Mutating a nanobody against a Colletotrichum DUF7708 protein

The starting design is a 118-residue nanobody modelled against a mostly helical site on a DUF7708 domain-containing protein from Colletotrichum, or possibly one domain of it. All structures and binding effects here are computed, not measured.

Target sequence: MNPSSQSNAGFQRAATKFKQSISKTLWDQFACDSNSLSSLNIEIKAIQKSHGEKGSLRNMARLGKFIEAMSQFGKVIEVFVNASEFVCFVWGPMKFLLGVAKTHLDTFDKLLDAYDQIGSAIPGHLLHKDMFREHQNLKVILEDYYSDVLQFHAEALKVLGRSR

Starting nanobody, numbered sequentially along the chain: QVQLQESGGGLVQAGGSLRLSCAASGSSLRIPVMGWYRQAPGKEREFVAAIFDDGDTEYADSVKGRFTISRDNAKNTVYLQMNSLKPEDTAVYYCAVIVLGPYTKYYWGQGTQVTVSS

The two are predicted to dock like this:
């Protein structure tokens, strides 16, 4: 019996709940490979250029902790959540939400703060995988964090994406 | 409405170079982002490089230092200089115009084959 098949249940529950909370049309947009981290970075650069010319939005660095945390997290959980799935649940929704919110400064600022908070909340011992860890405790922590990220995206999409 | 025409693909030896170009037509709009993606047989289409109308660039890690993207805004043409080519660079290369927003829109060319032999 493969221990991985039993241990995937928490990740699968989070994924199922998220998919059930969004429209098929929106999900198909997230499932496209063009929603990779690189395409997210293109979107972020475009937003910075647009806001820099017209306004006082000056600190996209709040996304930096989240992006770094998610890049490391994605590698850590890749045995449970492959790269294509991670794009659909993390990078795709993030790109969409930033795109929707970019014309509303108050909403955009709150979204940046939320991503900063989520990125700062990742358990620090994920960076020290070779010391003092129990596999069961790590898996539960990773499942809970993944669930929290997906729940945030689902809630944000409900508020910001309902026009579609 | 944007139409894209790629050129410059072909067969090349490992370590060699190719230069791809792609002209965008059918739009009076300034094109903010142009780029290149590639798709190897049996794999998903993946990002290669992008360039903004101000010259700022983005590259996939796998091509950094080997590939250089550039553009001619007057001609709405994007170029990809590919150096130090490897067999794993073998793919169909697609030119892209990227229109950002809530539903990011990609306009694709028909693709040009790049084959790198050992």
């Amino acid at each position: 019996m493969n221990p991985s098949s039993q241990s995937n249940a928490g990740f699968q529950r989070a994924a199922t709940k998220f998919k059930q909370s969004i429209s098929k049309t929106l999900w198909d947009q997230f499932a496209c490979d063009s929603n990779s981290l690189s395409s997210l970075n293109i979107e972020i650069k475009a937003i910075q250029k647009s806001h820099g010319e017209k306004g006082s939005l000056r600190n996209m660095a709040r996304l930096g902790k989240f992006i770094e945390a998610m890049s490391q997290f994605g590698k850590v959980i890749e045995v449970f959540v492959n790269a294509s799935e991670f794009v659909c649940f993390v990078w795709g929704p993030m790109k969409f939400l930033l795109g929707v919110a970019k014309t509303h400064l108050d909403t955009f600022d709150k979204l940046l703060d939320a991503y900063d908070q989520i990125g700062s909340a990742i358990p620090g011992h994920l960076l020290h995988k070779d010391m003092f860890r129990e596999h069961q405790n790590l898996k539960v922590i990773l499942e809970d964090y993944y669930s929290d990220v997906l729940q945030f995206h689902a809630e944000a999409l409900k508020v910001l994406g309902r026009s579609r | 409405q944007v139409q894209l025409q790629e050129s410059g693909g072909g067969l090349v030896q490992a370590g060699g170079s190719l230069r791809l170009s792609c002209a965008a037509s059918g739009s009076s709009l300034r094109i903010p982002v142009m780029g290149w993606y590639r798709q190897a047989p049996g794999k998903e289409r993946e990002f290669v490089a992008a360039i903004f109308d101000d010259g700022d660039t983005e590259y996939a890690d796998s091509v950094k230092g080997r590939f250089t993207i550039s553009r001619d805004n007057a001609k709405n043409t994007v170029y990809l200089q590919m150096n130090s080519l490897k067999p794993e660079d073998t793919a169909v290369y697609y030119c892209a115009v990227i229109v950002l927003g809530p539903y990011t829109k990609y306009y694709w060319g028909q693709g040009t084959q790049v084959t790198v032999s050992s």

The binder's V33, F47, A50 and F52 gather around target I42, and F52 also lies along target K45, A46 and K49. In CDR2, D54, D56 and E58 form salt bridges with those lysines. In CDR3, L100 meets target E43 and A46, while P102 and Y103 rest on target F96. Mutations always refer to the binder.

What happens in the first round, with F52L+L100H? The variant ranks far lower than the start, which remains the running best. It has no reliable pose, so its contacts cannot be read. Leucine may cover the target helix less well than the flat F52 ring, and histidine brings polarity beside target A46, but their effects cannot be separated.

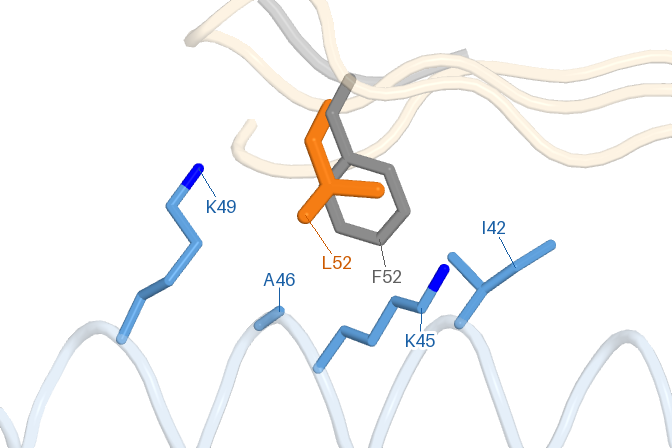
F52L beside target I42, K45, A46 and K49, with the old side chain gray, the new one orange and target residues blue. Throughout, dashed lines are the polar contacts of just the one model drawn; a bond that most other predictions lack is treated as absent in the text.

How does I98L+T104D+K105R fare in CDR3? It is predicted to bind more tightly and becomes the running best. T104 only brushed target E43 and K95, whereas D104 forms a salt bridge with target K102, a plausible source of the gain. Position 98 trades a faint touch on target I42 for one on A46, and 105 has no lasting contact either way. The pose also shifts, and T57 loses its backbone hydrogen bond to target K45.

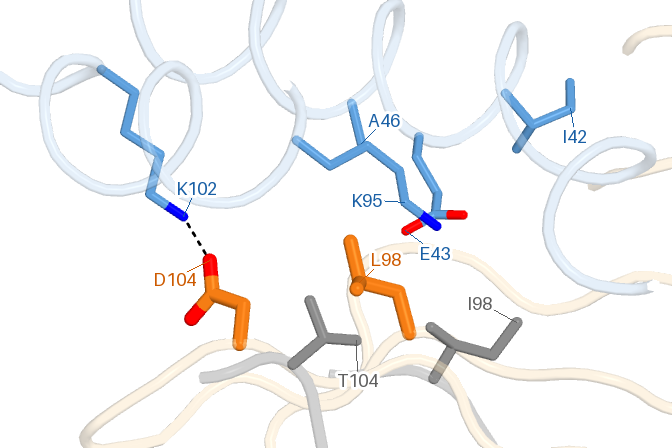
T104D and I98L with target I42, E43, A46, K95 and K102.

What about F52L+L100I+Y106W? The calculation strongly disfavors it, and no dependable pose emerges. In the running best, L100 only grazes target K102, and Y106 lies against target S39 and E43, where tryptophan may be too bulky. Removing the F52 ring is again a suspect, though not an isolated one.

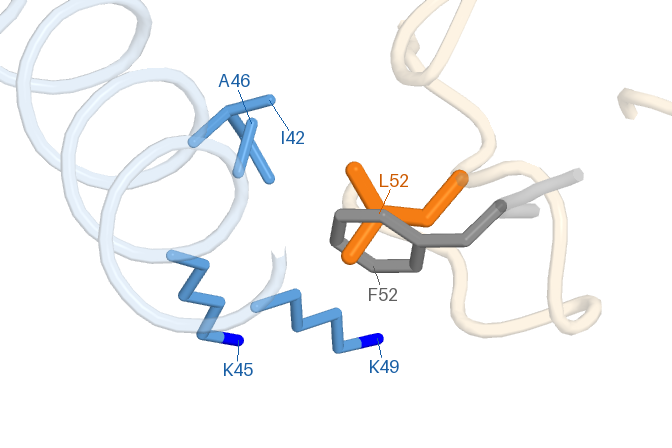
F52L with target I42, K45, A46 and K49.

Where does A50P+D54E+Y106F land? It is far inferior by the score, with no trustworthy placement. Proline could distort the strand that holds A50 against target I42. Glutamate lengthens the acid paired with target K49, and phenylalanine removes a hydroxyl near target S39 and E43.

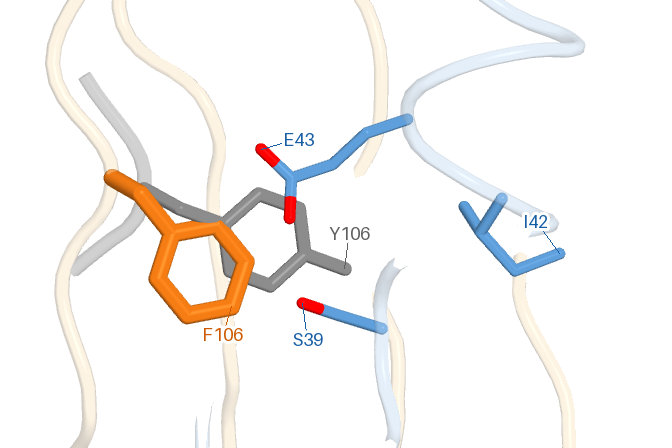
Y106F laid onto the earlier pose, near target S39, I42 and E43.

What does D53R+L100F do? It ranks higher and is carried forward. Where leucine grazed target K102, F100 packs against A46, I47 and K102, suggesting that a broad ring fills this space better. Binder D54 gains packing on target K49, and L98 and D104 on target E43. Position 53 makes no stable contact before or after, though its charge reversal could still contribute.

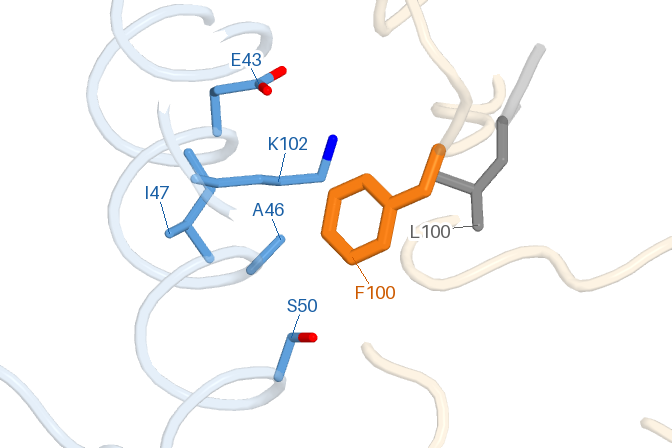
L100F among target E43, A46, I47, S50 and K102.

How does P32V+F52D+Y103H compare? Predicted binding is much weaker, and the pose becomes uncertain. Aspartate puts a short, charged group where F52 covered target I42, A46 and the lysine stems, probably a poor exchange even with positive charges nearby. Also altered are P32, lightly touching target A46, and Y103, resting on target F96 and V100.

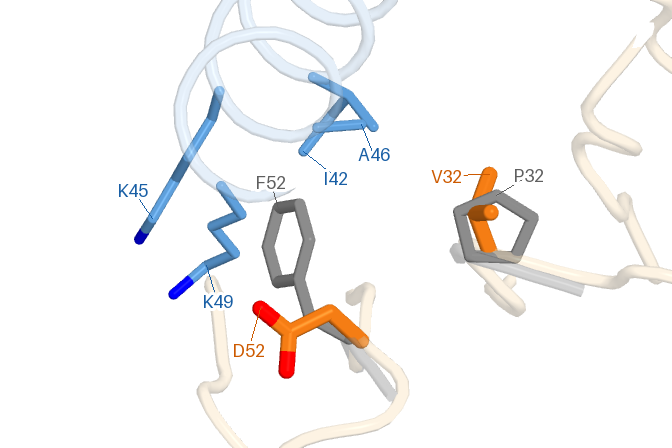
F52D and P32V laid onto the earlier pose, with target I42, K45, A46 and K49.

And D54N+L98I+P102N? This variant falls far down the ranking and cannot be placed reliably. Neutral asparagine cannot keep D54's salt bridge to target K49. L98I reshapes the side chain against target E43, and although P102 only skims target V100, replacing it may loosen CDR3.

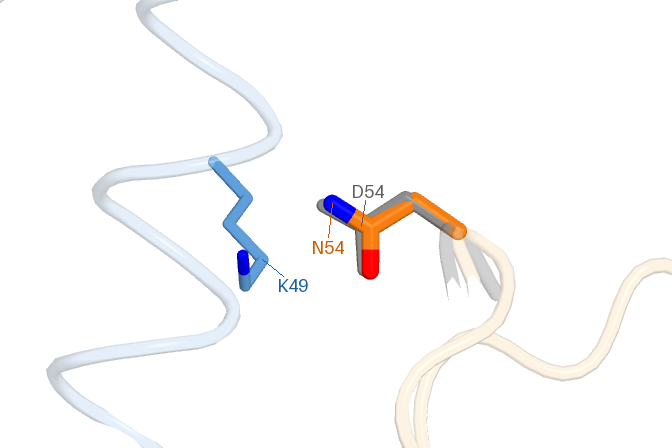
D54N laid onto the earlier pose, beside target K49.

What comes of R53K+D54E+G101D? The calculation disfavors it. E54 still packs on target K49 but loses the salt bridge and sits near the like charge of target E53, so the longer acid seems a poorer fit. The backbone hydrogen bond from G101 to target K102 disappears, as does the bridge from D56 to target K45. Position 53 still has no steady partner.

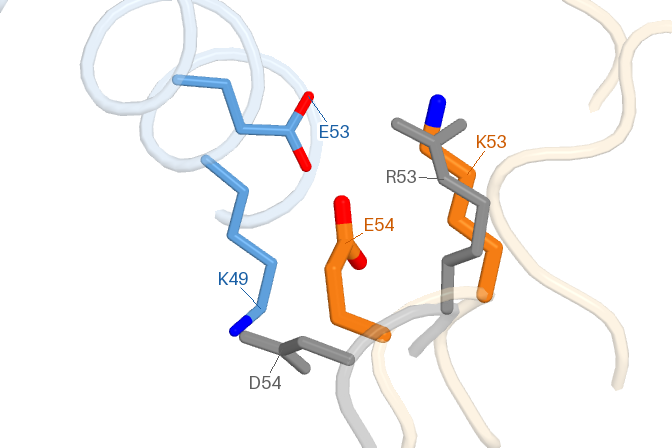
D54E and R53K with target K49 and E53.

How does the model treat T57V+D104E+Y106F? It predicts far weaker binding and settles on no pose. T57 and Y106 make only glancing contacts in the running best. D104, however, bridges to target K102 while close to the acidic target E43, so an extra carbon may upset a delicate placement.

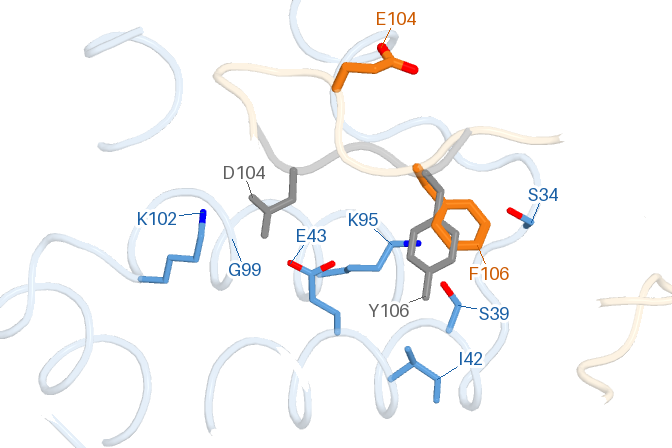
Y106F and D104E laid onto the earlier pose, with target residues including S39, E43 and K102.

What follows from L29S+Y103S+Y106T? The design is superior by the score and becomes the running best. S103 keeps the contact with target F96 but loses V100, T106 gives up tyrosine's faint contacts, and position 29 in CDR1 has no steady contact either way. The contacts do not explain the gain, but neither tyrosine appears essential.

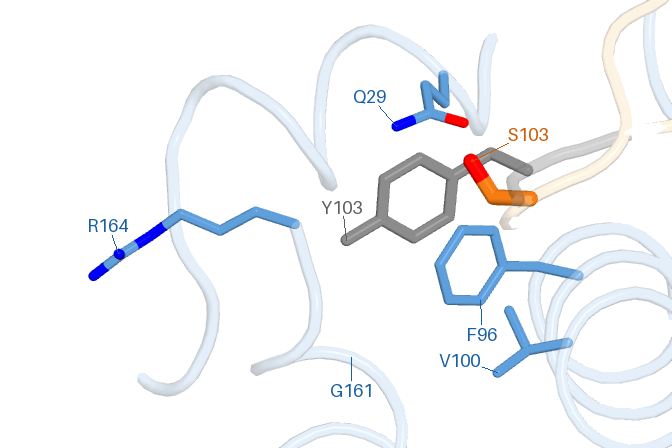
Y103S with target Q29, F96, V100, G161 and R164.

Where does F52I+F100Y rank? Far lower, and without a credible pose. Isoleucine replaces the ring lying along target K45, A46 and K49. Tyrosine adds a hydroxyl to the ring now set against target A46, S50 and K102, where room may be limited. Either could be responsible.

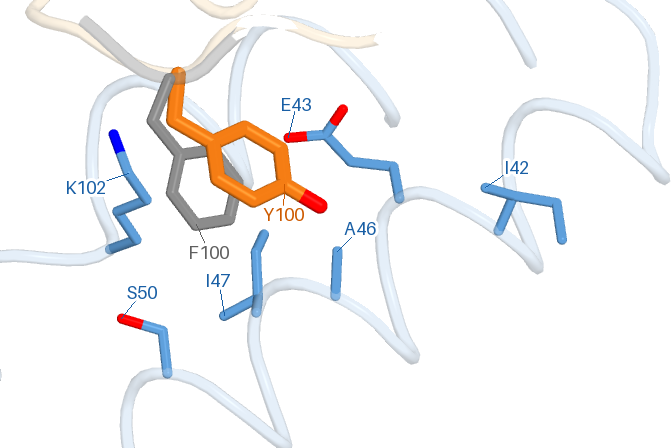
F100Y laid onto the earlier pose, with target residues including A46, S50 and K102.

What is the effect of A50I+D104L? It is heavily disfavored by the calculation, leaving the placement unresolved. Leucine removes D104's repulsion with target E43, but also its salt bridge to target K102. Isoleucine may crowd target I42, which the small A50 just reaches.

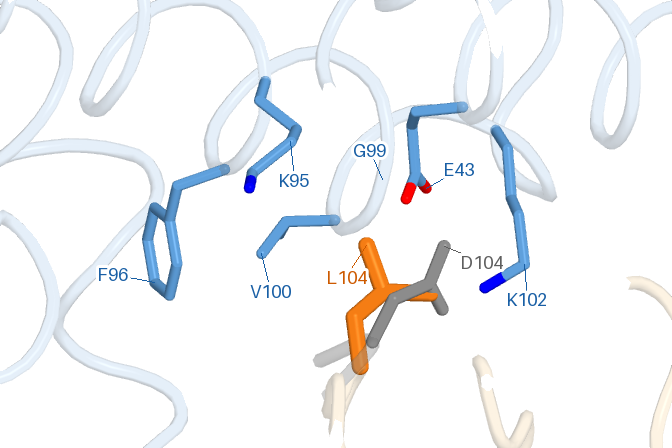
D104L laid onto the earlier pose, with target residues including E43, G99 and K102.

How about F100L+G101D? The pair is predicted to bind much more weakly and yields no convincing pose. It removes the F100 ring and the glycine whose backbone bonds to target K102. Each new residue has appeared in a design that kept a pose, so the damage may come from combining them in the present loop.

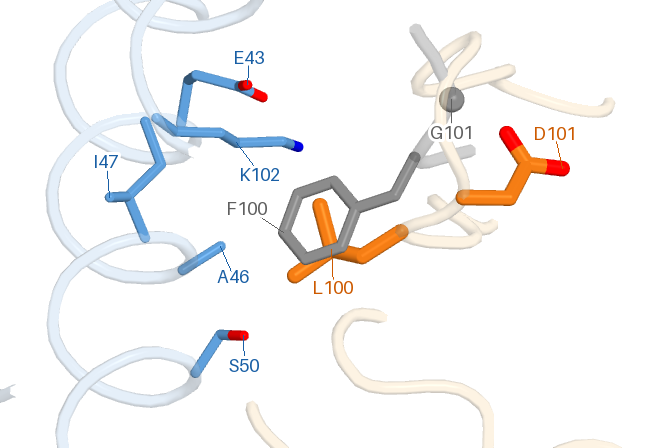
F100L and G101D with target E43, A46, I47, S50 and K102.

What does V33Y+E58R+L98Y bring? It is far inferior by the score, with no firm pose. Arginine sets a positive charge against target K45, formerly E58's salt-bridge partner. The tyrosines may overfill the spaces where V33 meets target I42 and L98 meets target E43.

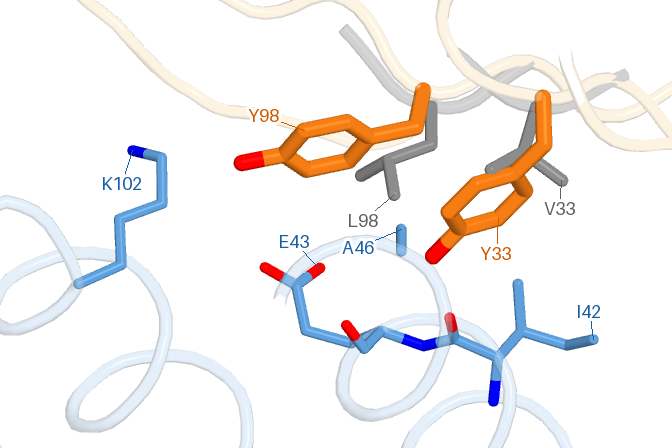
L98Y and V33Y laid onto the earlier pose, with target I42, E43, A46 and K102.

How does F52W+D54Y+D104Q turn out? It ranks far lower and has no reliable placement. The acids that pair with target K49 and K102 are both gone, so this round cannot tell whether the larger ring at 52 would be tolerated alone.

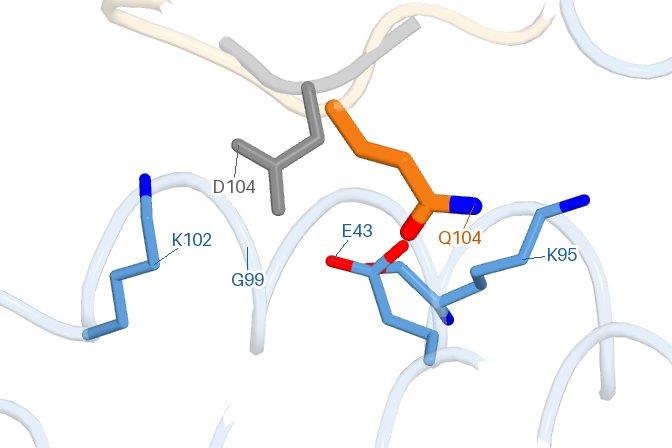
D104Q laid onto the earlier pose, with target E43, K95, G99 and K102.

The best design overall comes from round ten and carries L29S+D53R+I98L+L100F+Y103S+T104D+K105R+Y106T. It ranks far above the start, and its interface is predicted with confidence.

Final sequence: QVQLQESGGGLVQAGGSLRLSCAASGSSSRIPVMGWYRQAPGKEREFVAAIFRDGDTEYADSVKGRFTISRDNAKNTVYLQMNSLKPEDTAVYYCAVLVFGPSDRTYWGQGTQVTVSS

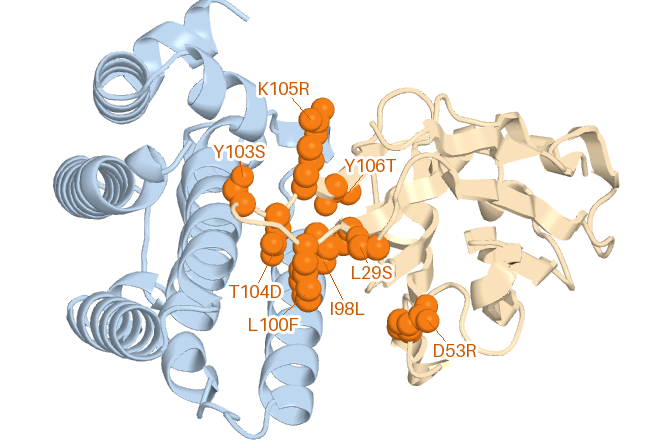
The final complex, with the target pale blue, the binder pale orange and side chains that differ from the start as orange spheres.

The predictions favor a binder that pairs nonpolar packing with acids for the target's lysines. V33 and F47 cover target I42, while phenylalanines at 52 and 100 flank target A46. D54, D56 and E58 engage target K45 and K49, and G101 and D104 hold target K102 through a backbone hydrogen bond and a salt bridge. L98 packs on target E43, and framework E44 and R45 add polar links to target S84 and D33. Small polar residues suffice at 103 and 106.

The calculations disfavor variants that replace F52, F100 or G101, lengthen or neutralize the aspartates at 54 and 104, reverse the charge at 58, or add bulk at 33, 50 and 98. Because every mutation came with others, these preferences are inferred from combinations.